A histidine sat on a strand of the target, a DUF1573 domain-containing protein from Isosphaera pallida, where a 67-residue minibinder laid a strand of its own alongside it, backbone to backbone. The binder's first helix covered the neighbouring surface. All structures and binding changes described here were computed, not measured.

Target sequence: MHQTVPTKPRSAIFRWLAISAPWFGFVVLTMLSSTGMAFLMTGDTSLVVPYLQGERFLVSQTDHHLGTLRQGDERTFTVDLLNQAGESVQVHGAQRDCSCLVTDEFPVTIEPGQRLSLGVRVHVPDQPGAFEQHVTFYTTSPEKPRIFVTARADVVAQEGPNPSEMTP

Starting binder: GRYRISKRFYDDFEYNYDNYLYRFLRRRGYRGLRRRDYDRLRRYFRFNLYKDDDGEYYFEFRYEFDA

Modelled complex:
Amino acid sequence: MHQTVPTKPRSAIFRWLAISAPWFGFVVLTMLSSTGMAFLMTGDTSLVVPYLQGERFLVSQTDHHLGTLRQGDERTFTVDLLNQAGESVQVHGAQRDCSCLVTDEFPVTIEPGQRLSLGVRVHVPDQPGAFEQHVTFYTTSPEKPRIFVTARADVVAQEGPNPSEMTP
Amino acid sequence: GRYRISKRFYDDFEYNYDNYLYRFLRRRGYRGLRRRDYDRLRRYFRFNLYKDDDGEYYFEFRYEFDA
């Protein structure tokens, strides 16, 4: 009698388990693990997708909106670099649209695993109006031999109230 | 040193970069370099290209070995 107890339909249970659950579980676990690892390695959500695509020299903060600047002011912004490759990367040259953009002296070296911010200093021109300037950094990275950077601002005359106090 | 350059040279710099560095090394007496030796030495160049307020273009460079 106990050996003839109706067993659960093992073929039905086995079919449900065999057909779908291991494949979906494996795919979901793999995707979550890969995404989590990429975020841990980069520390930046904007870099997760590039990291998953295989990029190991990662660059962010290349388009800057500096807002309203007064004639003769000086403003600094940064370009963020993360080297997750196995060899050091140097930034060894620059090409600038104007002398108003001042970079650090070269070389700038980013060791494996190192995060570094390149500083760019802006000497605001004497002419009021729209300001848009470009700098290209040259690197030893085979992935990104050039880094294109843009800085935008509106330049106002020096004689008025402080523009930062007038602009919310 | 700093050198005045043409707008065309400035615009075409990426294309001309390797040729410029190769000619520089040859003028300094590094003749007979293999391509591999040139590629290794190339990383010691430091440079800036920029446009001045007067609209003139400049190229500053130096050659340094890593310490």
């Amino acid at each position: 009698m106990h050996q003839t107890v109706p067993t659960k339909p093992r073929s039905a249970i086995f079919r449900w388990l065999a057909i779908s659950a291991p494949w979906f579980g494996f795919v979901v676990l793999t995707m979550l693990s890969s995404t989590g690892m990429a975020f841990l390695m980069t520390g930046d959500t904007s870099l997760v997708v590039p990291y998953l695509q295989g990029e190991r020299f990662l660059v962010s903060q290349t388009d800057h909106h500096l807002g309203t600047l007064r004639q003769g002011d000086e403003r600094t912004f940064t370009v963020d670099l993360l080297n997750q490759a196995g060899e050091s990367v140097q930034v060894h040259g620059a090409q600038r649209d104007c002398s108003c953009l001042v970079t650090d002296e070269f070389p700038v070296t980013i060791e494996p695993g190192q995060r570094l911010s390149l500083g760019v200093r802006v000497h605001v021109p004497d002419q009021p109006g729209a300001f848009e300037q470009h700098v290209t950094f040259y690197t030893t990275s085979p992935e990104k031999p050039r880094i294109f950077v843009t800085a935008r601002a509106d330049v106002v005359a020096q004689e008025g109230p402080n523009p930062s106090e007038m602009t919310p | 040193g700093r050198y005045r350059i043409s707008k065309r040279f400035y615009d075409d710099f990426e294309y001309n970069y390797d040729n410029y560095l190769y000619r520089f090394l040859r003028r300094r007496g590094y003749r007979g370099l293999r391509r591999r030796d040139y590629d290794r030495l190339r990383r010691y160049f430091r440079f800036n290209l920029y446009k001045d307020d007067d609209g003139e273009y400049y190229f500053e460079f130096r050659y340094e070995f890593d310490a």

Substituted positions always belong to the binder, and residues numbered above 67 belong to the target. Each variant was built on the best design so far and compared with it.

## Variant 1

L to K at position 49 replaced a strand residue that paired with the backbone of target A94 and R96 and lay against Q95. The variant was predicted to be a severely compromised binder, and it could not be placed reliably on the target. Lysine probably brought a charge to a spot better suited to nonpolar packing.

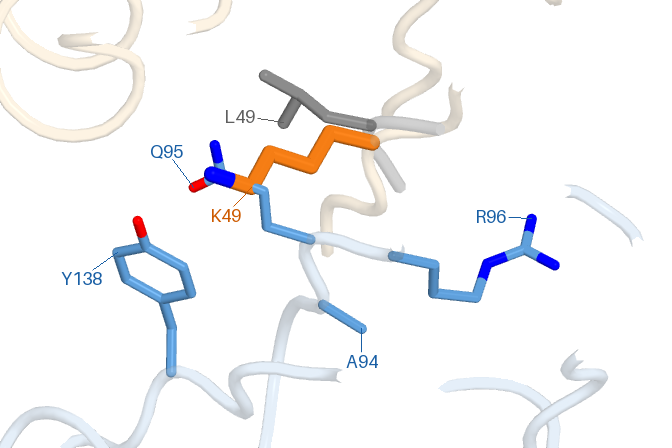
L to K at position 49, overlaid on the earlier pose near A94, Q95 and R96, with the old side chain gray, the new one orange and target residues blue. Throughout, dashed lines are the polar contacts of just the one model drawn; the description keeps to bonds found in a majority of the models.

## Variant 2

F to L at position 47 shrank a residue that paired with the backbone of target H92 and A94 and nestled against H92, G93 and Y138. This sharply weakened predicted affinity, leaving no dependable binding mode. Since leucine is also hydrophobic, the ring's size or flat shape seemed to matter.

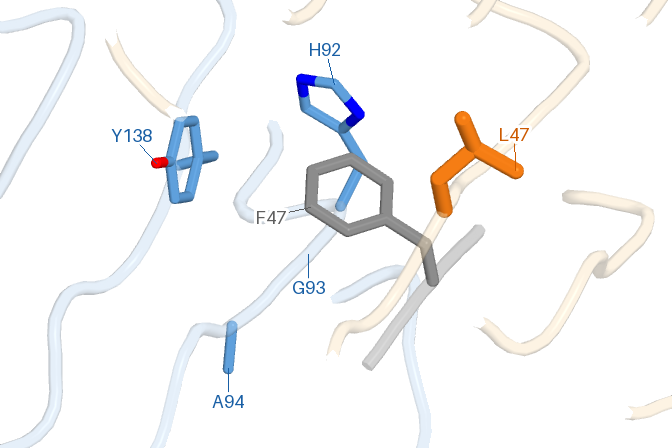
F to L at position 47, overlaid on the earlier pose near target H92, G93 and Y138.

## Variant 3

R to H at position 43, F to E at 47 and D to Y at 53 came together. R43 had grazed target S88, Q90 and T140, F47 had covered G93 and Y138, and D53 had hydrogen-bonded to S99. The short version: much worse predicted binding. The binder's placement became uncertain, plausibly because a carboxylate was costly to bury where the ring had been.

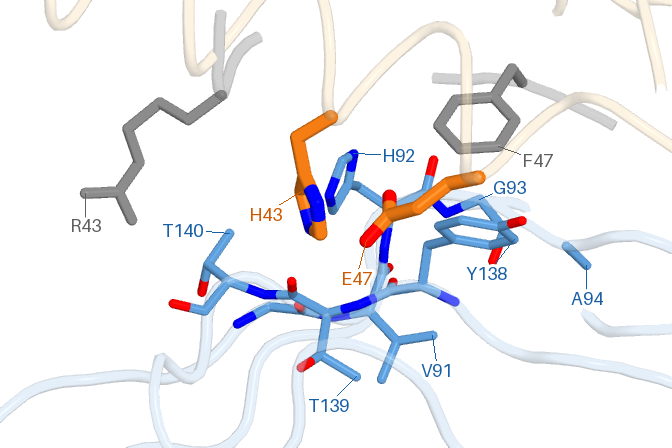
F to E at position 47 and R to H at 43, overlaid on the earlier pose near target Q90, H92 and Y138.

## Variant 4

Y to R at position 50 removed a ring that rested on target R96 and S99. The variant behaved as a far poorer binder in the prediction, with no trustworthy complex. The new arginine may have both lost the ring's packing and repelled R96.

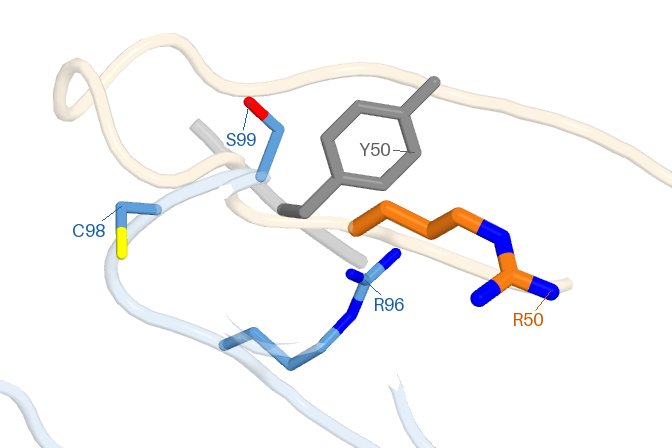
Y to R at position 50, overlaid on the earlier pose near target R96, C98 and S99.

## Variant 5

The substitutions were E to K at position 14, Y to G at 17, L to I at 49 and D to E at 66. E14 had formed a salt bridge with target R146, Y17 had brushed H92, L49 had paired with A94 and R96, and D66 had hydrogen-bonded to Q90. Modelled affinity fell steeply, and no clear interface emerged. Charge reversal beside R146, glycine in a helix or altered branching at 49 could each have contributed.

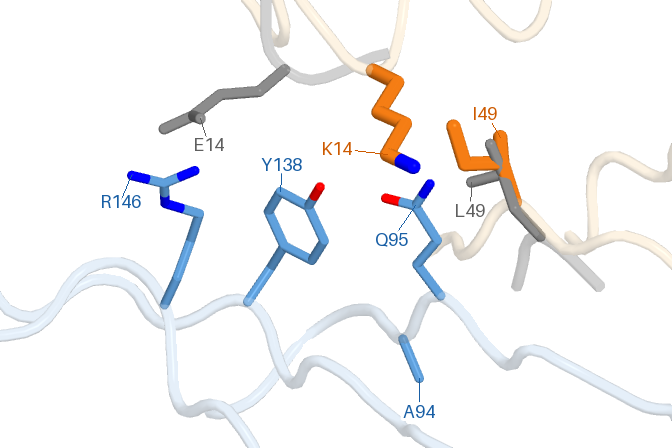
E to K at position 14 and L to I at 49, overlaid on the earlier pose near target Q95 and R146.

## Variant 6

R to I at position 46 changed a strand residue lying against target F106 and P107. In short, better binding was predicted, and the substitution was kept. I46 held both contacts and added H92, although binder Y10 lost a hydrogen bond to D97 and F47 its packing against H92. A nonpolar, strand-favoring side chain probably suited the phenylalanine and proline better than a charged one.

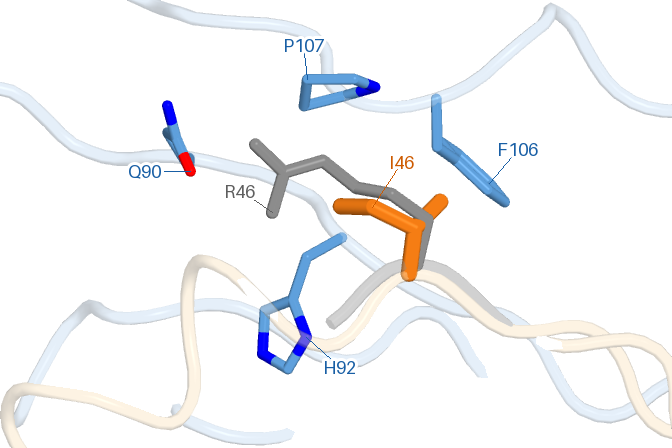
R to I at position 46, with target H92, F106 and P107.

## Variant 7

This variant combined Y to I at position 10, F to Y at 13, R to V at 43 and F to K at 47. Y10 had hydrogen-bonded to target Q95, R96 and D97, F13 and F47 had leaned on Y138, and R43 had made only glancing contact. It was modelled as a badly compromised binder without a settled position. Lysine in place of the ring at 47 was a likely cause, though not an isolated one.

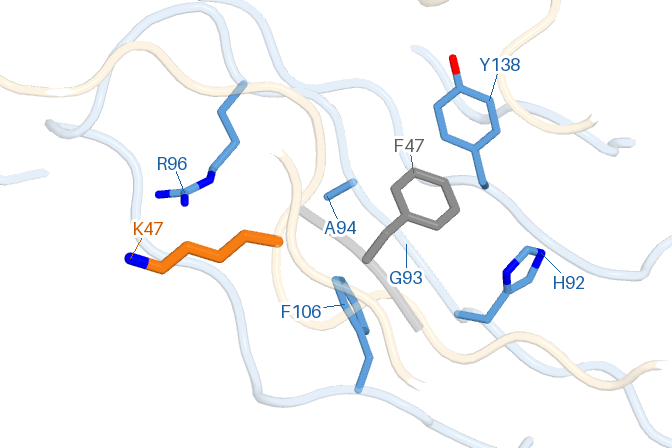
F to K at position 47, overlaid on the earlier pose near target H92, G93 and Y138.

## Variant 8

F to W at position 13, E to K at 14 and F to H at 45 altered residues that met target Y138, R146 and H92, respectively. Together they greatly weakened predicted affinity. W13 still reached Y138, but H45 lost the backbone hydrogen bond to H92. K14 traded the salt bridge for backbone hydrogen bonds with Q95 and R146 and contact with F148, while binder F47 regained its packing against H92. Placing a positive charge beside R146 may have outweighed those gains.

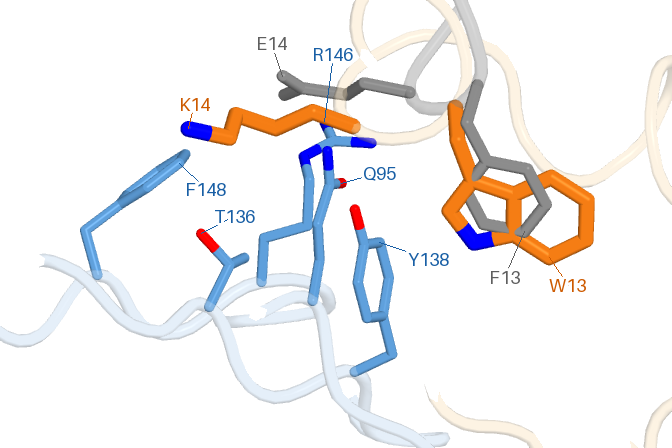
E to K at position 14 and F to W at 13, with target Y138, R146 and F148.

## Variant 9

Y to F at position 10, E to F at 14 and K to R at 51 came next. Y10 had hydrogen-bonded to target Q95, R96 and D97, E14 had held the salt bridge to R146, and K51 had paired with the backbone of R96 and S99. The upshot was better expected binding, and all three were carried forward.

F10 kept only Q95, R51 preserved the backbone pairing, and F14 spread across T136, R146 and F148. Binder F47 regained packing against H92, while Y50 lost S99. The broader packing at 14 plausibly repaid the lost polar bonds, but its share could not be separated.

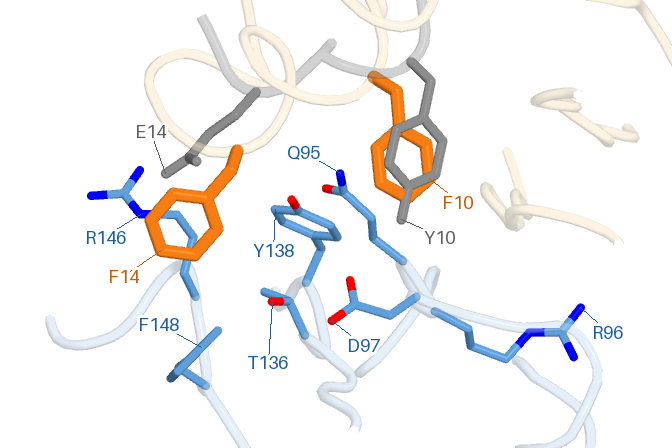
E to F at position 14 and Y to F at 10, with target Q95, T136, R146 and F148.

## Variant 10

F to L at position 45, N to W at 48 and E to M at 64 were combined. F45 had a backbone hydrogen bond to target H92, N48 had skimmed A94, R96, T103 and F106, and E64 had grazed P107. The variant came out as a weaker predicted binder. L45 kept its bond, W48 met F106 and M64 met P107. However, binder I46 lost H92, and R51 and R62 lost hydrogen bonds to S99 and F106, suggesting that added bulk disturbed the fit.

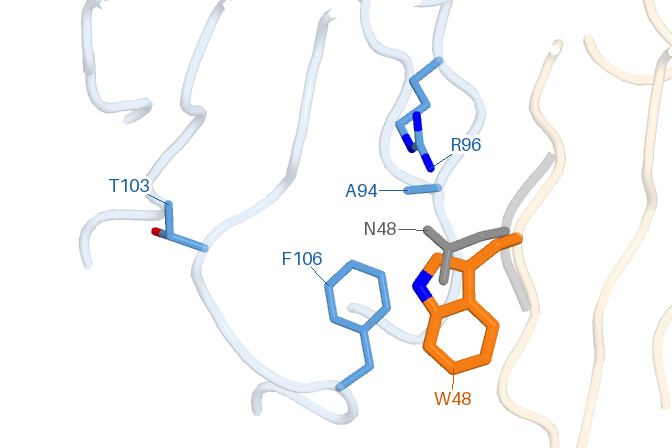
N to W at position 48, with target R96, T103 and F106.

## Variant 11

F to N at position 47 came with E to D at 56 and E to A at 64. F47 had covered target H92, G93 and Y138, whereas E56 had no lasting contact and E64 only brushed P107. Computed affinity dropped heavily, and the docking became unreliable. Small, polar asparagine was probably a poor stand-in for the ring.

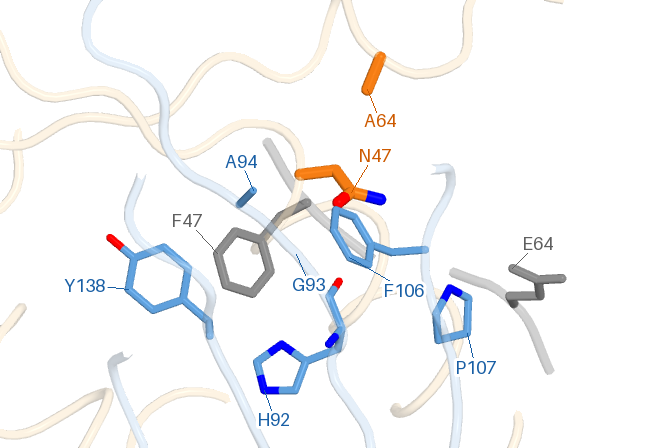
F to N at position 47 and E to A at 64, with target H92, P107 and Y138.

## Variant 12

The substitutions were R to M at position 42, F to Y at 45 and A to G at 67. R42 and F45 had made backbone hydrogen bonds with target H92, and A67 had no regular partner. The short version: worse predicted binding. M42 touched H92 without the hydrogen bond, Y45 kept its own, and G67 stayed free. The lost bond may have mattered, but the contacts offered little further explanation.

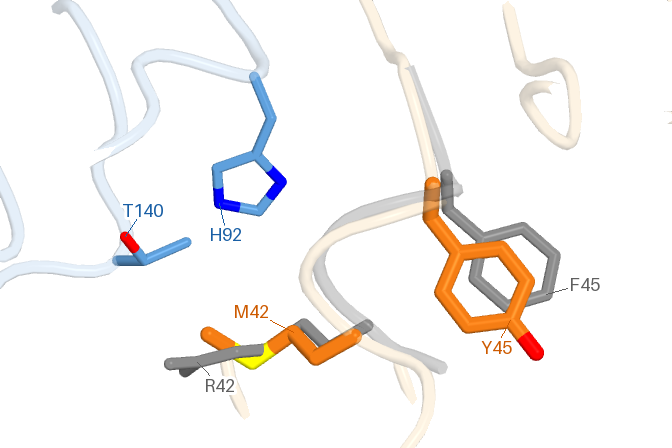
R to M at position 42 and F to Y at 45, with target H92 and T140.

## Variant 13

F to T at position 47 was joined by D to I at 52 and E to D at 64. Only F47, against target H92, G93 and Y138, had been closely engaged. The variant was predicted to be a much poorer binder, with no convincing arrangement on the target. Threonine suits strands, but presumably could not cover the same surface.

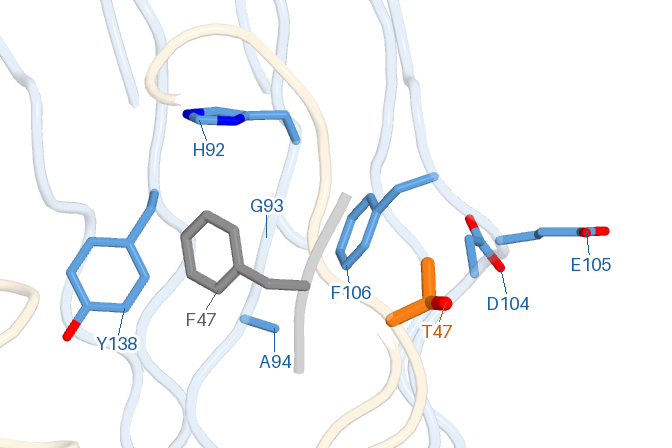
F to T at position 47, overlaid on the earlier pose near target H92, G93 and Y138.

## Variant 14

F to L at position 10 changed a helix residue that lay on target Q95 and shared a backbone hydrogen bond with it. This alone cut predicted affinity sharply. L10 still touched Q95, but the bond was gone. Both tyrosine and phenylalanine had supported it, so an aromatic ring probably helped seat the helix.

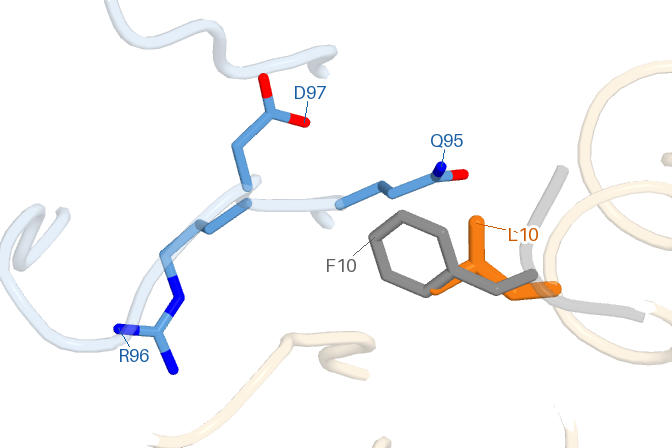
F to L at position 10, with target Q95, R96 and D97.

## Variant 15

N to D at position 16, L to A at 25, F to I at 59 and E to D at 60 all involved residues without persistent target contact. In brief, predicted binding improved, and all four were retained. None of the new residues engaged the target, though binder N48 gained a hydrogen bond to R96. The contacts did not readily explain the result; a subtle adjustment of the fold was one possibility.

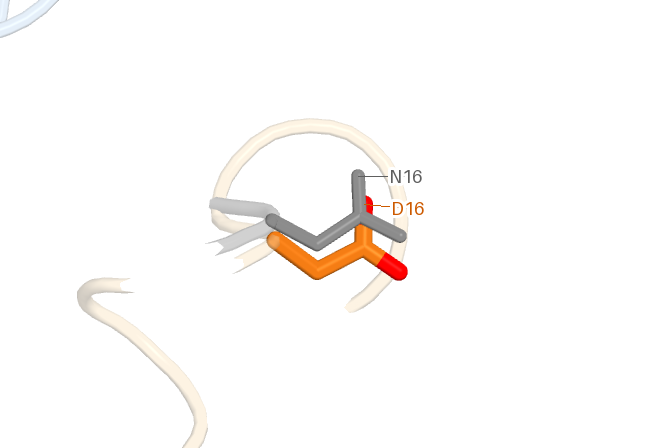
N to D at position 16, with no target residue near enough to be drawn.

## Variant 16

This variant carried F to L at position 47, R to L at 51 and E to I at 64. F47 had sat against target H92, G93 and Y138, R51 had paired with S99, and E64 now rested on P107. It behaved as a severely compromised binder in the prediction, its placement unresolved. Leucine at 47 had done the same alone and may have sufficed here.

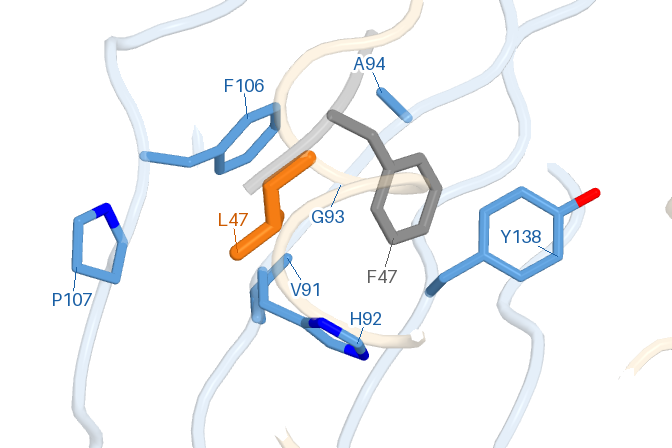
F to L at position 47, overlaid on the earlier pose near target H92, A94 and Y138.

## Variant 17

R to N at position 28, R to K at 42 and F to A at 65 were made together. Only R42 had engaged the target, through hydrogen bonds with H92 and the backbone of T140. The set raised modelled affinity and was kept. K42 retained the H92 bond and also lay against that residue, giving up T140, while binder Y17 gained contact with P145. A closer fit here may have helped, though no substitution was tested separately.

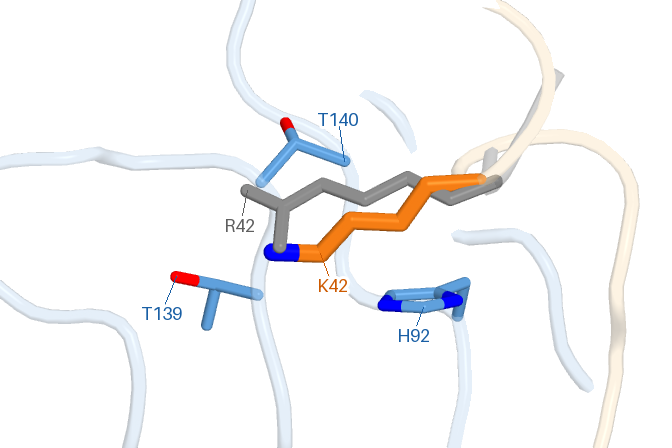
R to K at position 42, with target H92, T139 and T140.

## Variant 18

The substitutions were F to Y at position 14, I to V at 46, F to W at 47 and R to K at 62. F14 had covered target T136, R146 and F148, I46 and F47 had both met H92, and I46 and R62 had both reached F106. The short version: worse expected binding.

W47 preserved the contacts of F47, but Y14 lost F148, V46 lost H92 and P107, and K62 let go of the target. Binder Y17 also exchanged H92, T139 and P145 for R146. These scattered losses probably added up, leaving tryptophan's own effect unknown.

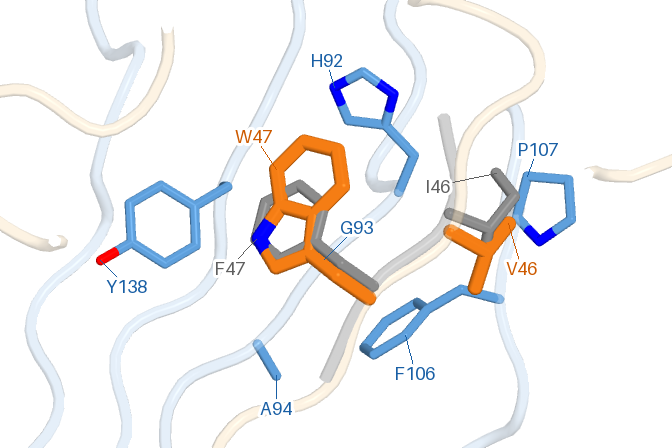
F to W at position 47 and I to V at 46, with target H92, F106, P107 and Y138.

## Variant 19

F to W at position 13, R to F at 43, F to L at 45 and F to M at 47 were combined. F13 and F47 had pressed on target Y138, F45 had bonded to H92, and R43 had only skirted the site. The variant was modelled as a far weaker binder, with no reliable complex. Flexible methionine probably could not replace the ring at 47, although the other substitutions may have contributed.

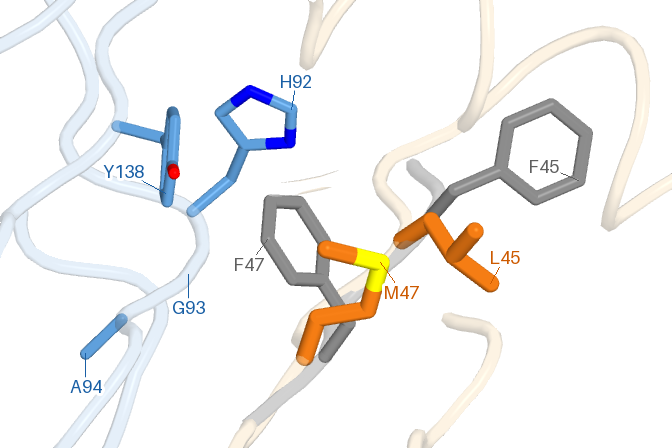
F to M at position 47 and F to L at 45, overlaid on the earlier pose near target H92, G93 and Y138.

## The resulting design

Variant 17 was the best overall, incorporating the substitutions of variants 6, 9 and 15. It was predicted to bind far better than the starting design, with a confidently modelled interface.

Final binder: GRYRISKRFFDDFFYDYDNYLYRFARRNGYRGLRRRDYDRLKRYFIFNLYRDDDGEYYIDFRYEADA

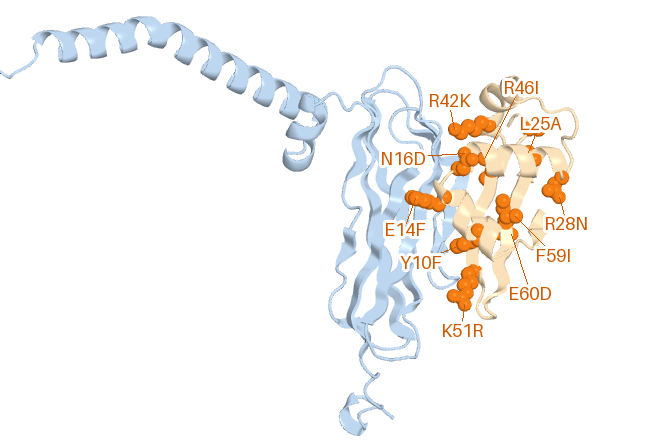
The final complex, with the target pale blue, the binder pale orange and side chains that differ from the start as orange spheres.

The predictions favored a binder strand whose positions 47, 49 and 51 paired with the target backbone from H92 to S99. Phenylalanine at 47, against H92, G93 and Y138, was the clearest preference: every variant with a nonaromatic residue there lost a dependable binding mode. Around it, they favored isoleucine at 46 against F106 and P107, leucine at 49 against Q95, and tyrosine at 50 against R96. A positively charged side chain fared worse at each of those three positions.

On the helices, the predictions favored an aromatic ring at 10 over target Q95. The best design also placed F13 on Y138, F14 across T136, R146 and F148, and Y17 and K42 beside H92, though none of these was tested alone. Grouped substitutions suggested avoiding lysine at 14 and a bulky residue at 48. The firmest caution was against treating hydrophobic side chains as interchangeable, since leucine in place of the ring at either 10 or 47 sharply reduced predicted binding.